The target is a putative addiction module antidote protein from Pseudomonas.

Target sequence: MHYPRLVESDSRISDKDFAALLESGLIANDPSVLVAALGTIARDRGMSRLARETGISRATLYRAFSKDGDPNLSIVLKVATALGIKVKITVATIPRNGHGSGM

Starting binder sequence: SDEAEALLPAVASPKLARLSPEISGRADFERQLRRAAAVVLSPPGPTEVTVTRVIETDGGETATSTTTAEVTPEELRRRIRRARRRRQ

Here is the predicted structure of the unmutated complex.
Amino acid sequence: MHYPRLVESDSRISDKDFAALLESGLIANDPSVLVAALGTIARDRGMSRLARETGISRATLYRAFSKDGDPNLSIVLKVATALGIKVKITVATIPRNGHGSGM
Amino acid sequence: SDEAEALLPAVASPKLARLSPEISGRADFERQLRRAAAVVLSPPGPTEVTVTRVIETDGGETATSTTTAEVTPEELRRRIRRARRRRQ
């Protein structure tokens, strides 16, 4: 039937809290905040597992996502992919030249 | 493209802008930015440009952010000229 995962009872970040942390980084509109959120999630999910999945050494991952880390794009993409994160971007336009100022 | 590169900073921070093209759907995102730039350059008045980012976790939860900016044709043309100078 079921076998409860200890992950949620063992302080592991739930998928809901995971999304909320990512959302806070997106709302800040500051890439350092988003990278920090990714680092928090990466440490919670396990750096050893991420190292195996990404092919990036544990030492490199810890350094990249440390307080002063500045991970290159390749590292960010590989980590995001290993965490199962998908990003979809939509651009919409509304011309504002339809005002009825009257003449 | 110069047009897409010029428009992106109006609706995103520079680092997030650089990350976006390398994530899945880069060609589609660039195509959408090019279309938006064409709209901004067409009418004589400003255009409201909205960029919506949706991040989906593997558990199905989503994080959504929407950035809206008003961009004038003059501002975009200035940014295009600046982008072209950086390439030279």

All structures and binding outcomes described here are computational predictions, not measurements.

## Variant 1: S65G

Ser65, in the binder's second strand, rests against target Leu26 and hydrogen bonds to its backbone. Replacing it with glycine is predicted to be beneficial, and this variant becomes the parent sequence, the design on which further edits are made and judged.

Gly65 only grazes Leu26, and binder Asp58 loses its backbone hydrogen bond with target Gly84. These losses do not explain the improvement.

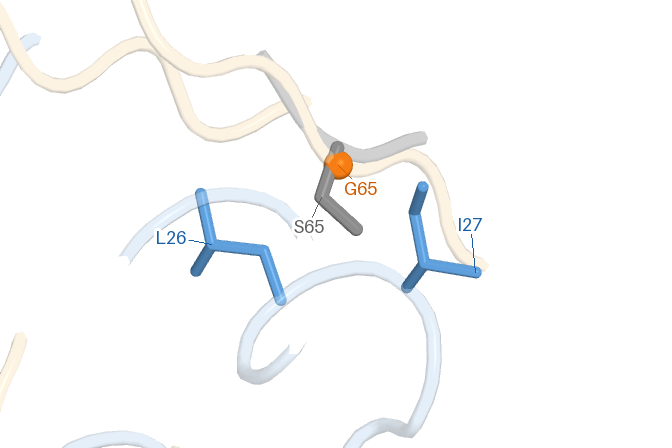
S65G beside target Leu26 and Ile27, with the old side chain in gray, the new residue in orange and target residues in blue. Here and below, any dashes link polar atoms that lie close in one sampled model; the discussion ignores those that don't recur across predictions.

## Variant 2: A12H

This edit puts histidine in place of Ala12, a binder loop residue that brushes target Asn29. Predicted affinity falls sharply, so alanine stays.

His12 engages Asn29 no more closely. Farther away, binder Asp58 regains its bond with target Gly84, while binder Gly59 loses a backbone hydrogen bond to target Asp15. The larger ring may shift how the binder sits, but the local contacts offer no clear cause.

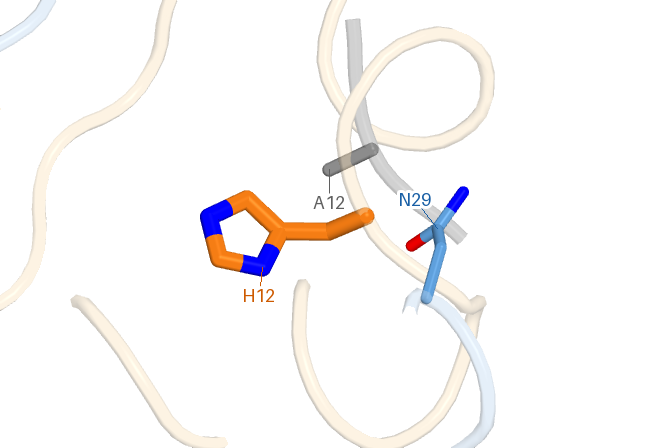
A12H next to target Asn29.

## Variant 3: T47V

Thr47, in the binder's first strand, lies against target Thr93. The change to valine is predicted to be strongly deleterious and is not carried forward.

The variant cannot be placed reliably on the target, so its contacts are unknown. Valine has nearly the shape of threonine but carries a methyl in place of the hydroxyl, which suggests that polarity matters here, either for the interface or for the binder's own fold.

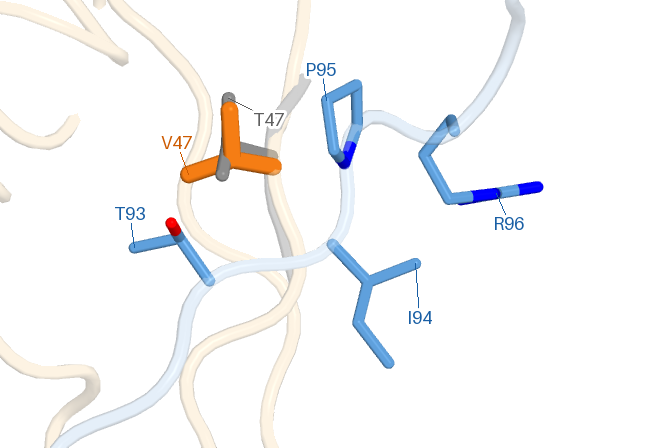
T47V laid onto the parent's pose, with target Thr93, Ile94, Pro95 and Arg96.

## Variant 4: T64K/E70Q

Both edits fall in the binder's second strand, where Thr64 makes glancing contact with target Glu23, Leu26 and Ile27, and Glu70 with target Arg96. Together they lower predicted affinity, and the parent sequence is retained.

The backbone of Lys64 hydrogen bonds to Glu23, Gln70 has no consistent partner, and binder Ile55 gains contact with target Val87. The added contacts do not account for the decline, and neither edit can be singled out.

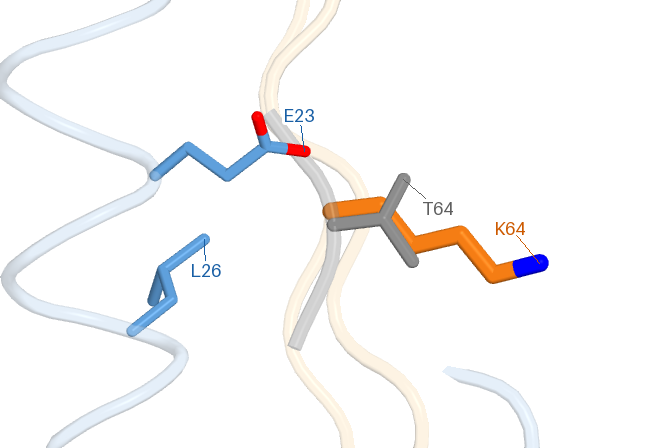
T64K near target Glu23 and Leu26.

## Variant 5: G59Q

Gly59 sits in the loop between the binder's strands, where its backbone hydrogen bonds to target Asp15. With glutamine here, predicted affinity drops steeply, and the edit is discarded.

No dependable model of the complex emerges. Glycine can adopt backbone angles that strain other residues, so this turn may need it in order to reach Asp15.

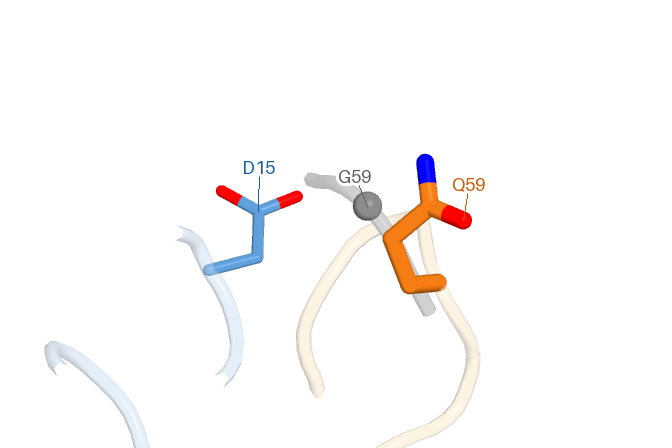
G59Q and target Asp15.

## Variant 6: A17M/S20L

Two small residues in the binder's second helix are enlarged. Ala17 has no persistent target contact, and Ser20 only skims target Ile89. Predicted affinity rises greatly, and both edits enter the parent sequence.

Met17 now lies against Ile89, and Leu20 reaches target Leu34 and Val87. Elsewhere, binder Pro21 and Ile55 gain contact with target Ile89 and Leu22, respectively, and binder Arg53 hydrogen bonds to target Asn29. The longer nonpolar side chains probably bury a hydrophobic surface that the small ones leave uncovered, although each edit's share is unknown.

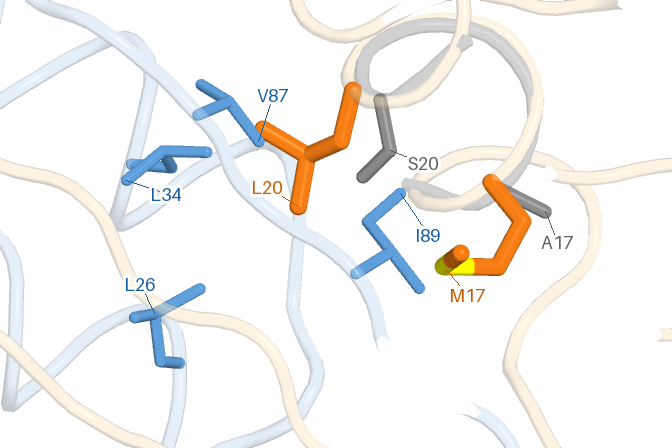
A17M/S20L among target Leu26, Leu34, Val87 and Ile89.

## Variant 7: E48N

Glu48, in the binder's first strand, pairs backbone to backbone with target Ile94. Asparagine at this position is predicted to be neutral, leaving the parent sequence as it is.

Asn48 preserves the pairing and touches target Arg96, while binder Ile55 loses contact with target Leu22. A main-chain hydrogen bond does not require the glutamate side chain, which likely explains why this polar replacement is tolerated.

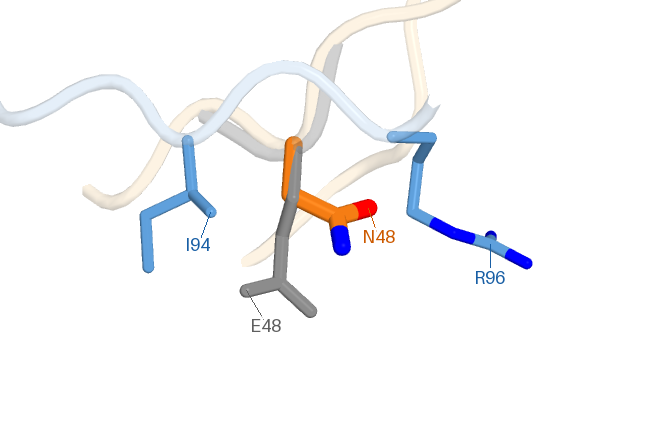
E48N alongside target Ile94 and Arg96.

## Variant 8: S13H

Histidine replaces Ser13, a binder loop residue in contact with target Asn29. Predicted affinity hardly moves, and serine is kept.

His13 leans on target Pro31 instead. The edit appears to trade one contact for another of similar value.

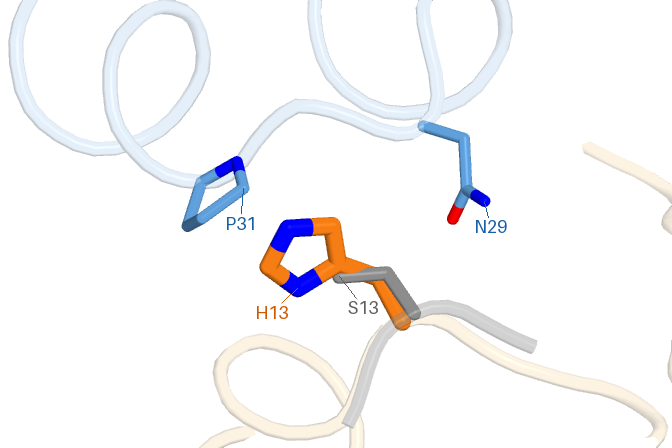
S13H near target Asn29 and Pro31.

## Variant 9: P46Y/E61H

Binder Pro46, in the loop before the first strand, shares a backbone hydrogen bond with target Arg96. Binder Glu61, in the second strand, touches target Asp15 and Lys16 and bonds to Asp15 through its backbone, bringing two negative charges close. The double edit is predicted to be highly deleterious and is dropped.

Tyr46 loses the backbone bond and only brushes target Pro95 and Arg96. His61 still touches both partners but also loses its bond. Binder Thr47 separates from target Thr93 and Pro95, and binder Met17 from target Ile89. Any relief of charge repulsion seems outweighed by this loosening.

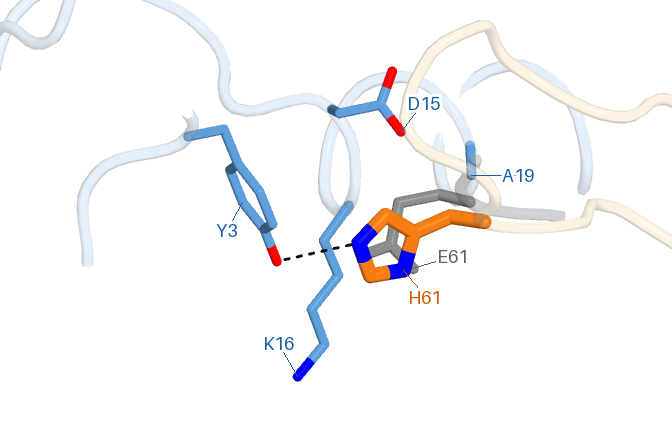
E61H with target Tyr3, Asp15, Lys16 and Ala19.

## Variant 10: T52V

Thr52, midway along the binder's first strand, pairs with the backbone of target Thr90. Valine brings a large fall in predicted affinity, so threonine remains.

The modelled complex is too uncertain to read contacts from. Valine generally suits strands and could make the same backbone bond, so the threonine hydroxyl may have a role that the pairing alone does not reveal.

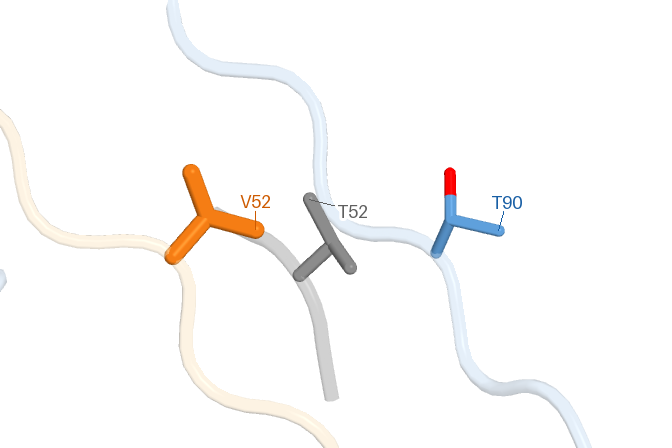
T52V superimposed on the parent's pose beside target Thr90.

## Variant 11: Q32Y/E48L

Gln32, in the binder's third helix, hydrogen bonds to the backbone of target Ile89 and Val91 and rests on Thr90 and Val91. It becomes tyrosine, while binder Glu48, paired with target Ile94, becomes leucine. Predicted affinity falls far below that of the parent sequence, and neither edit is kept.

The binder finds no reliable placement. Tyrosine cannot reproduce the donor and acceptor geometry of a glutamine amide, making it a plausible cause. Leucine may also contribute, since tolerance of asparagine at position 48 says little about a hydrophobic residue.

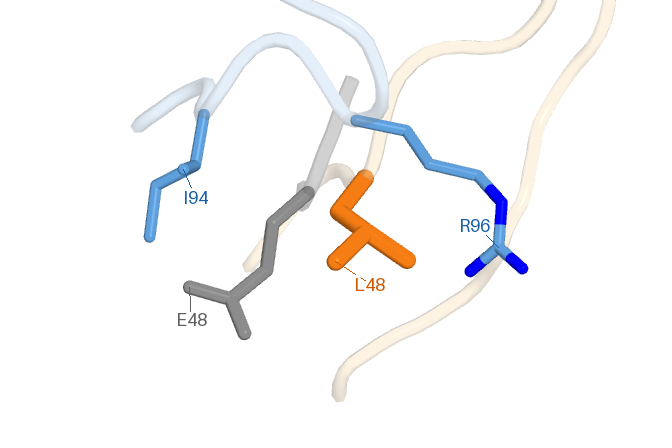
E48L next to target Ile94 and Arg96.

## Variant 12: E22F/A36G

Glu22, in the binder's second helix, lies against target Leu73 and Leu77, while Ala36, in its third helix, grazes target Val91 and Thr93. Changing them to phenylalanine and glycine is predicted to be severely deleterious, and the parent sequence stands.

No trustworthy arrangement of the two chains results. Although phenylalanine is chemically suited to leucines, its ring may not fit here, and glycine may destabilize the helix. This variant cannot separate the two possibilities.

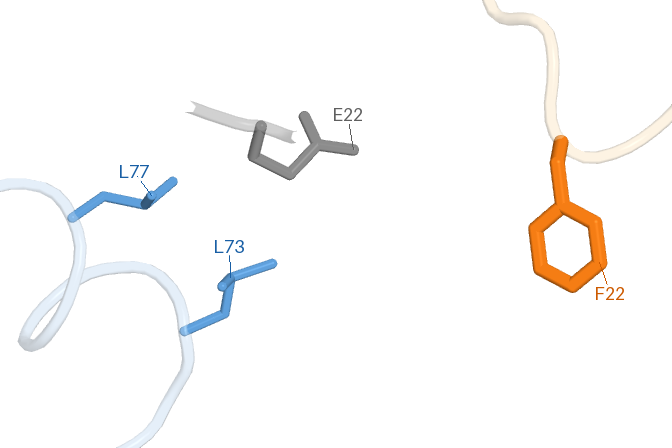
E22F laid onto the parent's pose, with target Leu73 and Leu77.

## Variant 13: T50H

Thr50, in the binder's first strand, forms a backbone pairing with target Ala92. Histidine leaves predicted affinity about level and is not adopted.

His50 maintains the pairing and adds contact with target Ile94, while binder Thr67 meets target Asn29. The position seems to have room for a larger polar side chain, but the extra contacts bring no evident benefit.

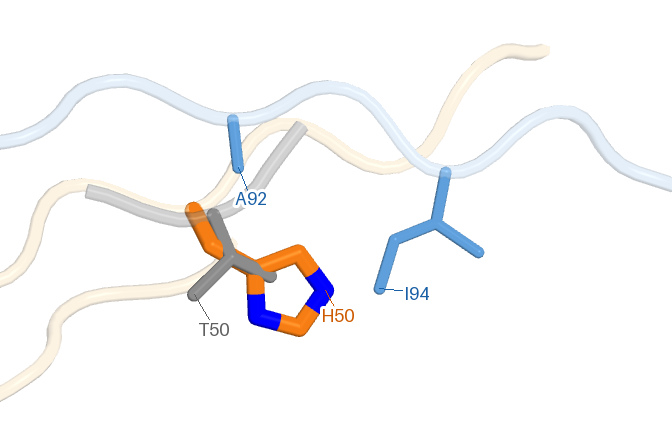
T50H beside target Ala92 and Ile94.

## Variant 14: E61D/T64V

In the binder's second strand, aspartate replaces Glu61, which touches target Asp15 and Lys16 and makes a backbone bond to Asp15. Valine replaces Thr64, at the fringe of target Glu23, Leu26 and Ile27. The result is a steep loss of predicted affinity, and both edits are set aside.

Asp61 keeps both contacts and the nearby like charge but loses the hydrogen bond, and Val64 only skims Glu23. Binder Arg53 gains a salt bridge with Glu23, which binder Ile55 also meets. However, binder Leu16, Leu19 and Leu20 part from target Asn29, Val76 and Leu34, respectively. The pair may shift the binder at the expense of its second helix.

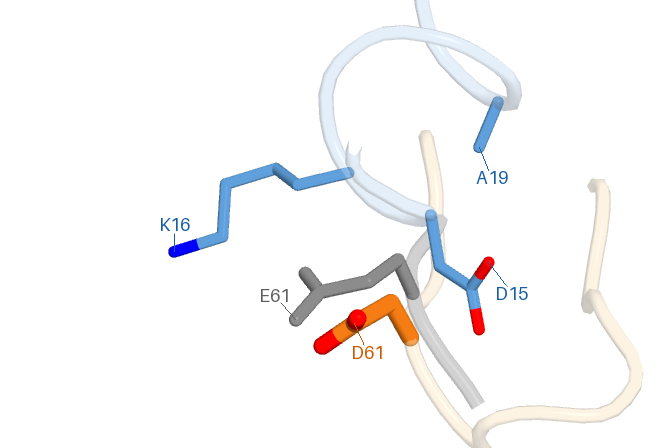
E61D near target Asp15, Lys16 and Ala19.

## Variant 15: P44L/P46W

Two prolines change in the loop leading into the binder's first strand. Pro44 lightly touches target Asn97, and Pro46 bonds backbone to backbone with target Arg96. The combination is predicted to be strongly deleterious, so both prolines stay.

The variant's position on the target is unresolved. Proline restricts backbone motion, and one or both may hold the strand ready for pairing. The added bulk could also interfere.

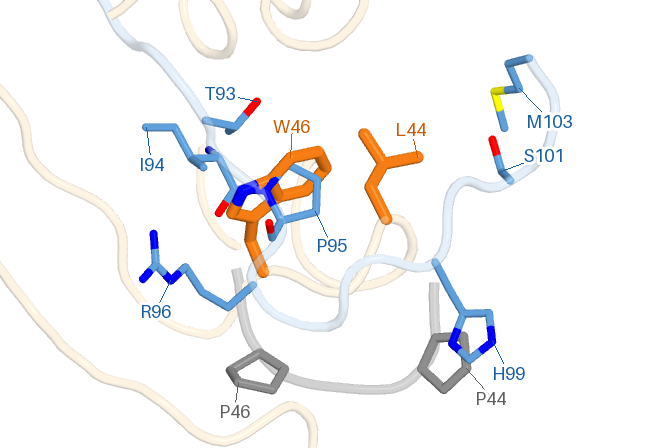
P44L/P46W overlaid on the parent's pose, with target residues including Thr93, Ile94, Pro95 and Arg96.

## Variant 16: L33Y/E61H

Leu33, in the binder's third helix, contacts target Val91. It becomes tyrosine, and histidine again replaces binder Glu61 beside target Asp15 and Lys16. Predicted affinity declines sharply, and the parent sequence is unchanged.

Tyr33 still meets Val91, His61 keeps both neighbors and hydrogen bonds to Asp15, and binder Thr64 gains a backbone bond to target Glu23. Yet binder Met17, Leu20 and Phe29 lose their respective contacts with target Ile89, Leu34 and Val91. Disturbed hydrophobic packing is a likely cause. Because E61H again comes with another edit, its own effect remains uncertain.

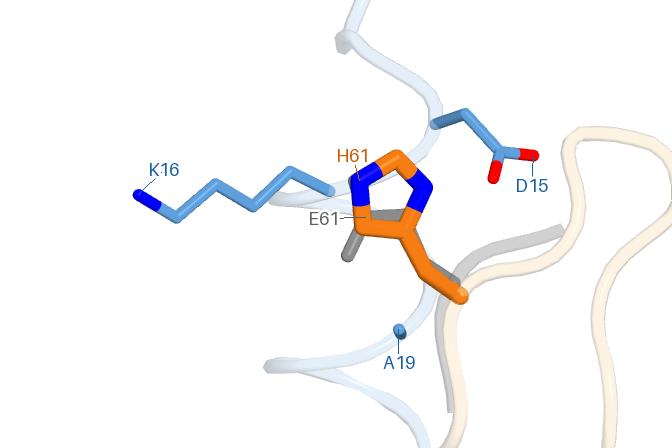
E61H beside target Asp15, Lys16 and Ala19.

## Variant 17: E22D

This edit shortens binder Glu22, which reaches from the second helix to target Leu73 and Leu77, while keeping its charge. It is predicted to be neutral, and glutamate is retained.

Asp22 contacts only Leu77, and binder Leu20 slips away from target Leu34. Neither lost contact seems essential, so the separation of Leu20 from Leu34 probably does not by itself explain variants 14 and 16.

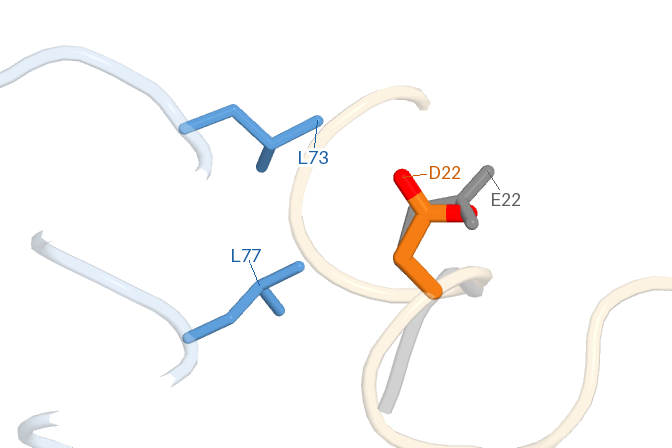
E22D with target Leu73 and Leu77.

## Variant 18: T57K

Thr57 ends the binder's first strand, hydrogen bonding to target Asp15 and nestling against Asp15, Phe18 and Ala19. Lysine here is predicted to be highly deleterious and is not taken forward.

Lys57 forms a salt bridge with Asp15 and still touches Phe18, but it loses Ala19 and approaches the positive charge of target Arg45. Binder Leu16, Met17 and Leu19 lose contact with target Pro31, Ile89 and Val76, respectively, though binder Ile55 and Asp58 gain contacts. Repulsion and a poorer fit for the long side chain probably outweigh the salt bridge.

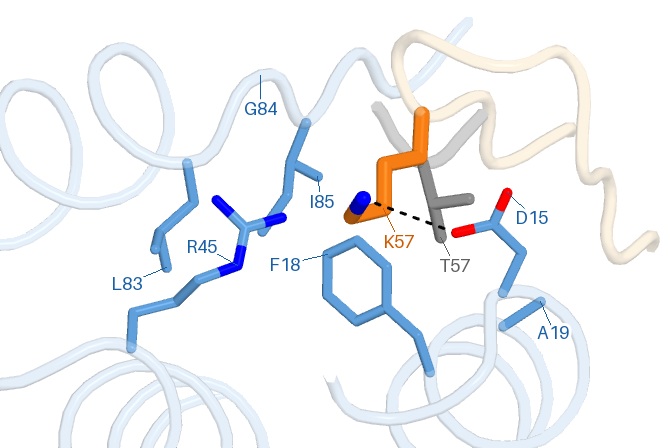
T57K among target residues including Asp15, Phe18, Ala19 and Arg45.

## Variant 19: P21A

Pro21 lies within the binder's second helix, against target Ile89. With alanine in its place, predicted affinity rises, and the edit joins the parent sequence.

Ala21 scarcely reaches Ile89, but binder Leu20 gains contact with target Leu26, binder Ile23 meets target Ala80, and the backbone of binder Thr64 bonds to target Glu23. Proline interrupts helical hydrogen bonding whereas alanine supports it, so a more regular helix may seat the neighboring side chains better.

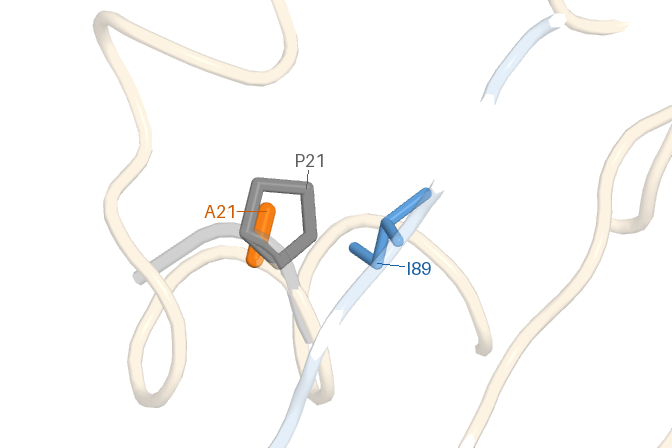
P21A next to target Ile89.

## The resulting design

The best design overall carries A17M/S20L/P21A/S65G. Its predicted affinity is far above that of the starting sequence, and its interface is modelled with confidence.

Final binder sequence: SDEAEALLPAVASPKLMRLLAEISGRADFERQLRRAAAVVLSPPGPTEVTVTRVIETDGGETATGTTTAEVTPEELRRRIRRARRRRQ

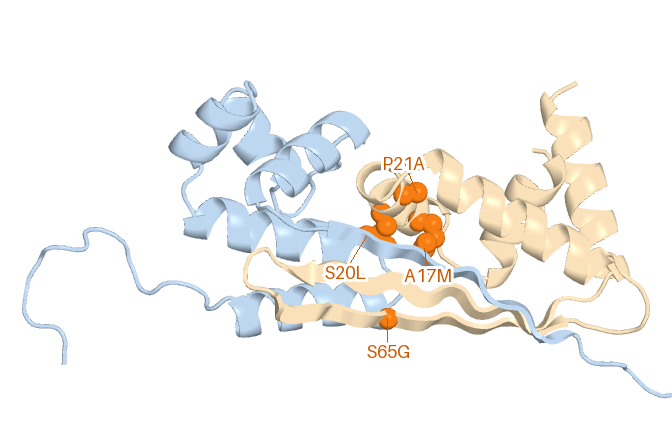
The whole final complex, with the target in pale blue, the binder in pale orange and side chains that differ from the start as orange spheres.

## What the predictions favor

The predictions favor a hydrophobic face on the binder's second helix. Leu16, Met17, Leu19, Leu20 and Ile23 cover a target surface that includes Leu26, Leu34, Val76, Ala80, Val87 and Ile89. The largest gain comes from longer nonpolar side chains at positions 17 and 20 together, and alanine is preferred to proline at 21. Nearby, binder Lys15 supplies a positive charge for target Asp70.

They also favor keeping the binder's first strand paired with the target backbone from Lys86 to Ile94, through binder positions 48, 50, 52, 54 and 56. Polar replacements are tolerated at 48 and 50, but threonine is strongly preferred to valine at 47 and 52. The binder's third helix grips the same target strand through the aromatic ring of Phe29 and the amide of Gln32. Around the binder's hairpin, small residues fare best, with threonine at 57 and glycine at 59 and 65.

The single edits to avoid, on these predictions, are A12H, T47V, T52V, T57K and G59Q. Caution also applies to replacing binder Pro44, Pro46, Glu61 or Thr64, placing aromatic rings at 22, 32 or 33, and putting glycine at 36, although the evidence there comes only from paired edits. Throughout, the predictions favor preserving the strand pairing and the helix's hydrophobic fit over adding an isolated contact.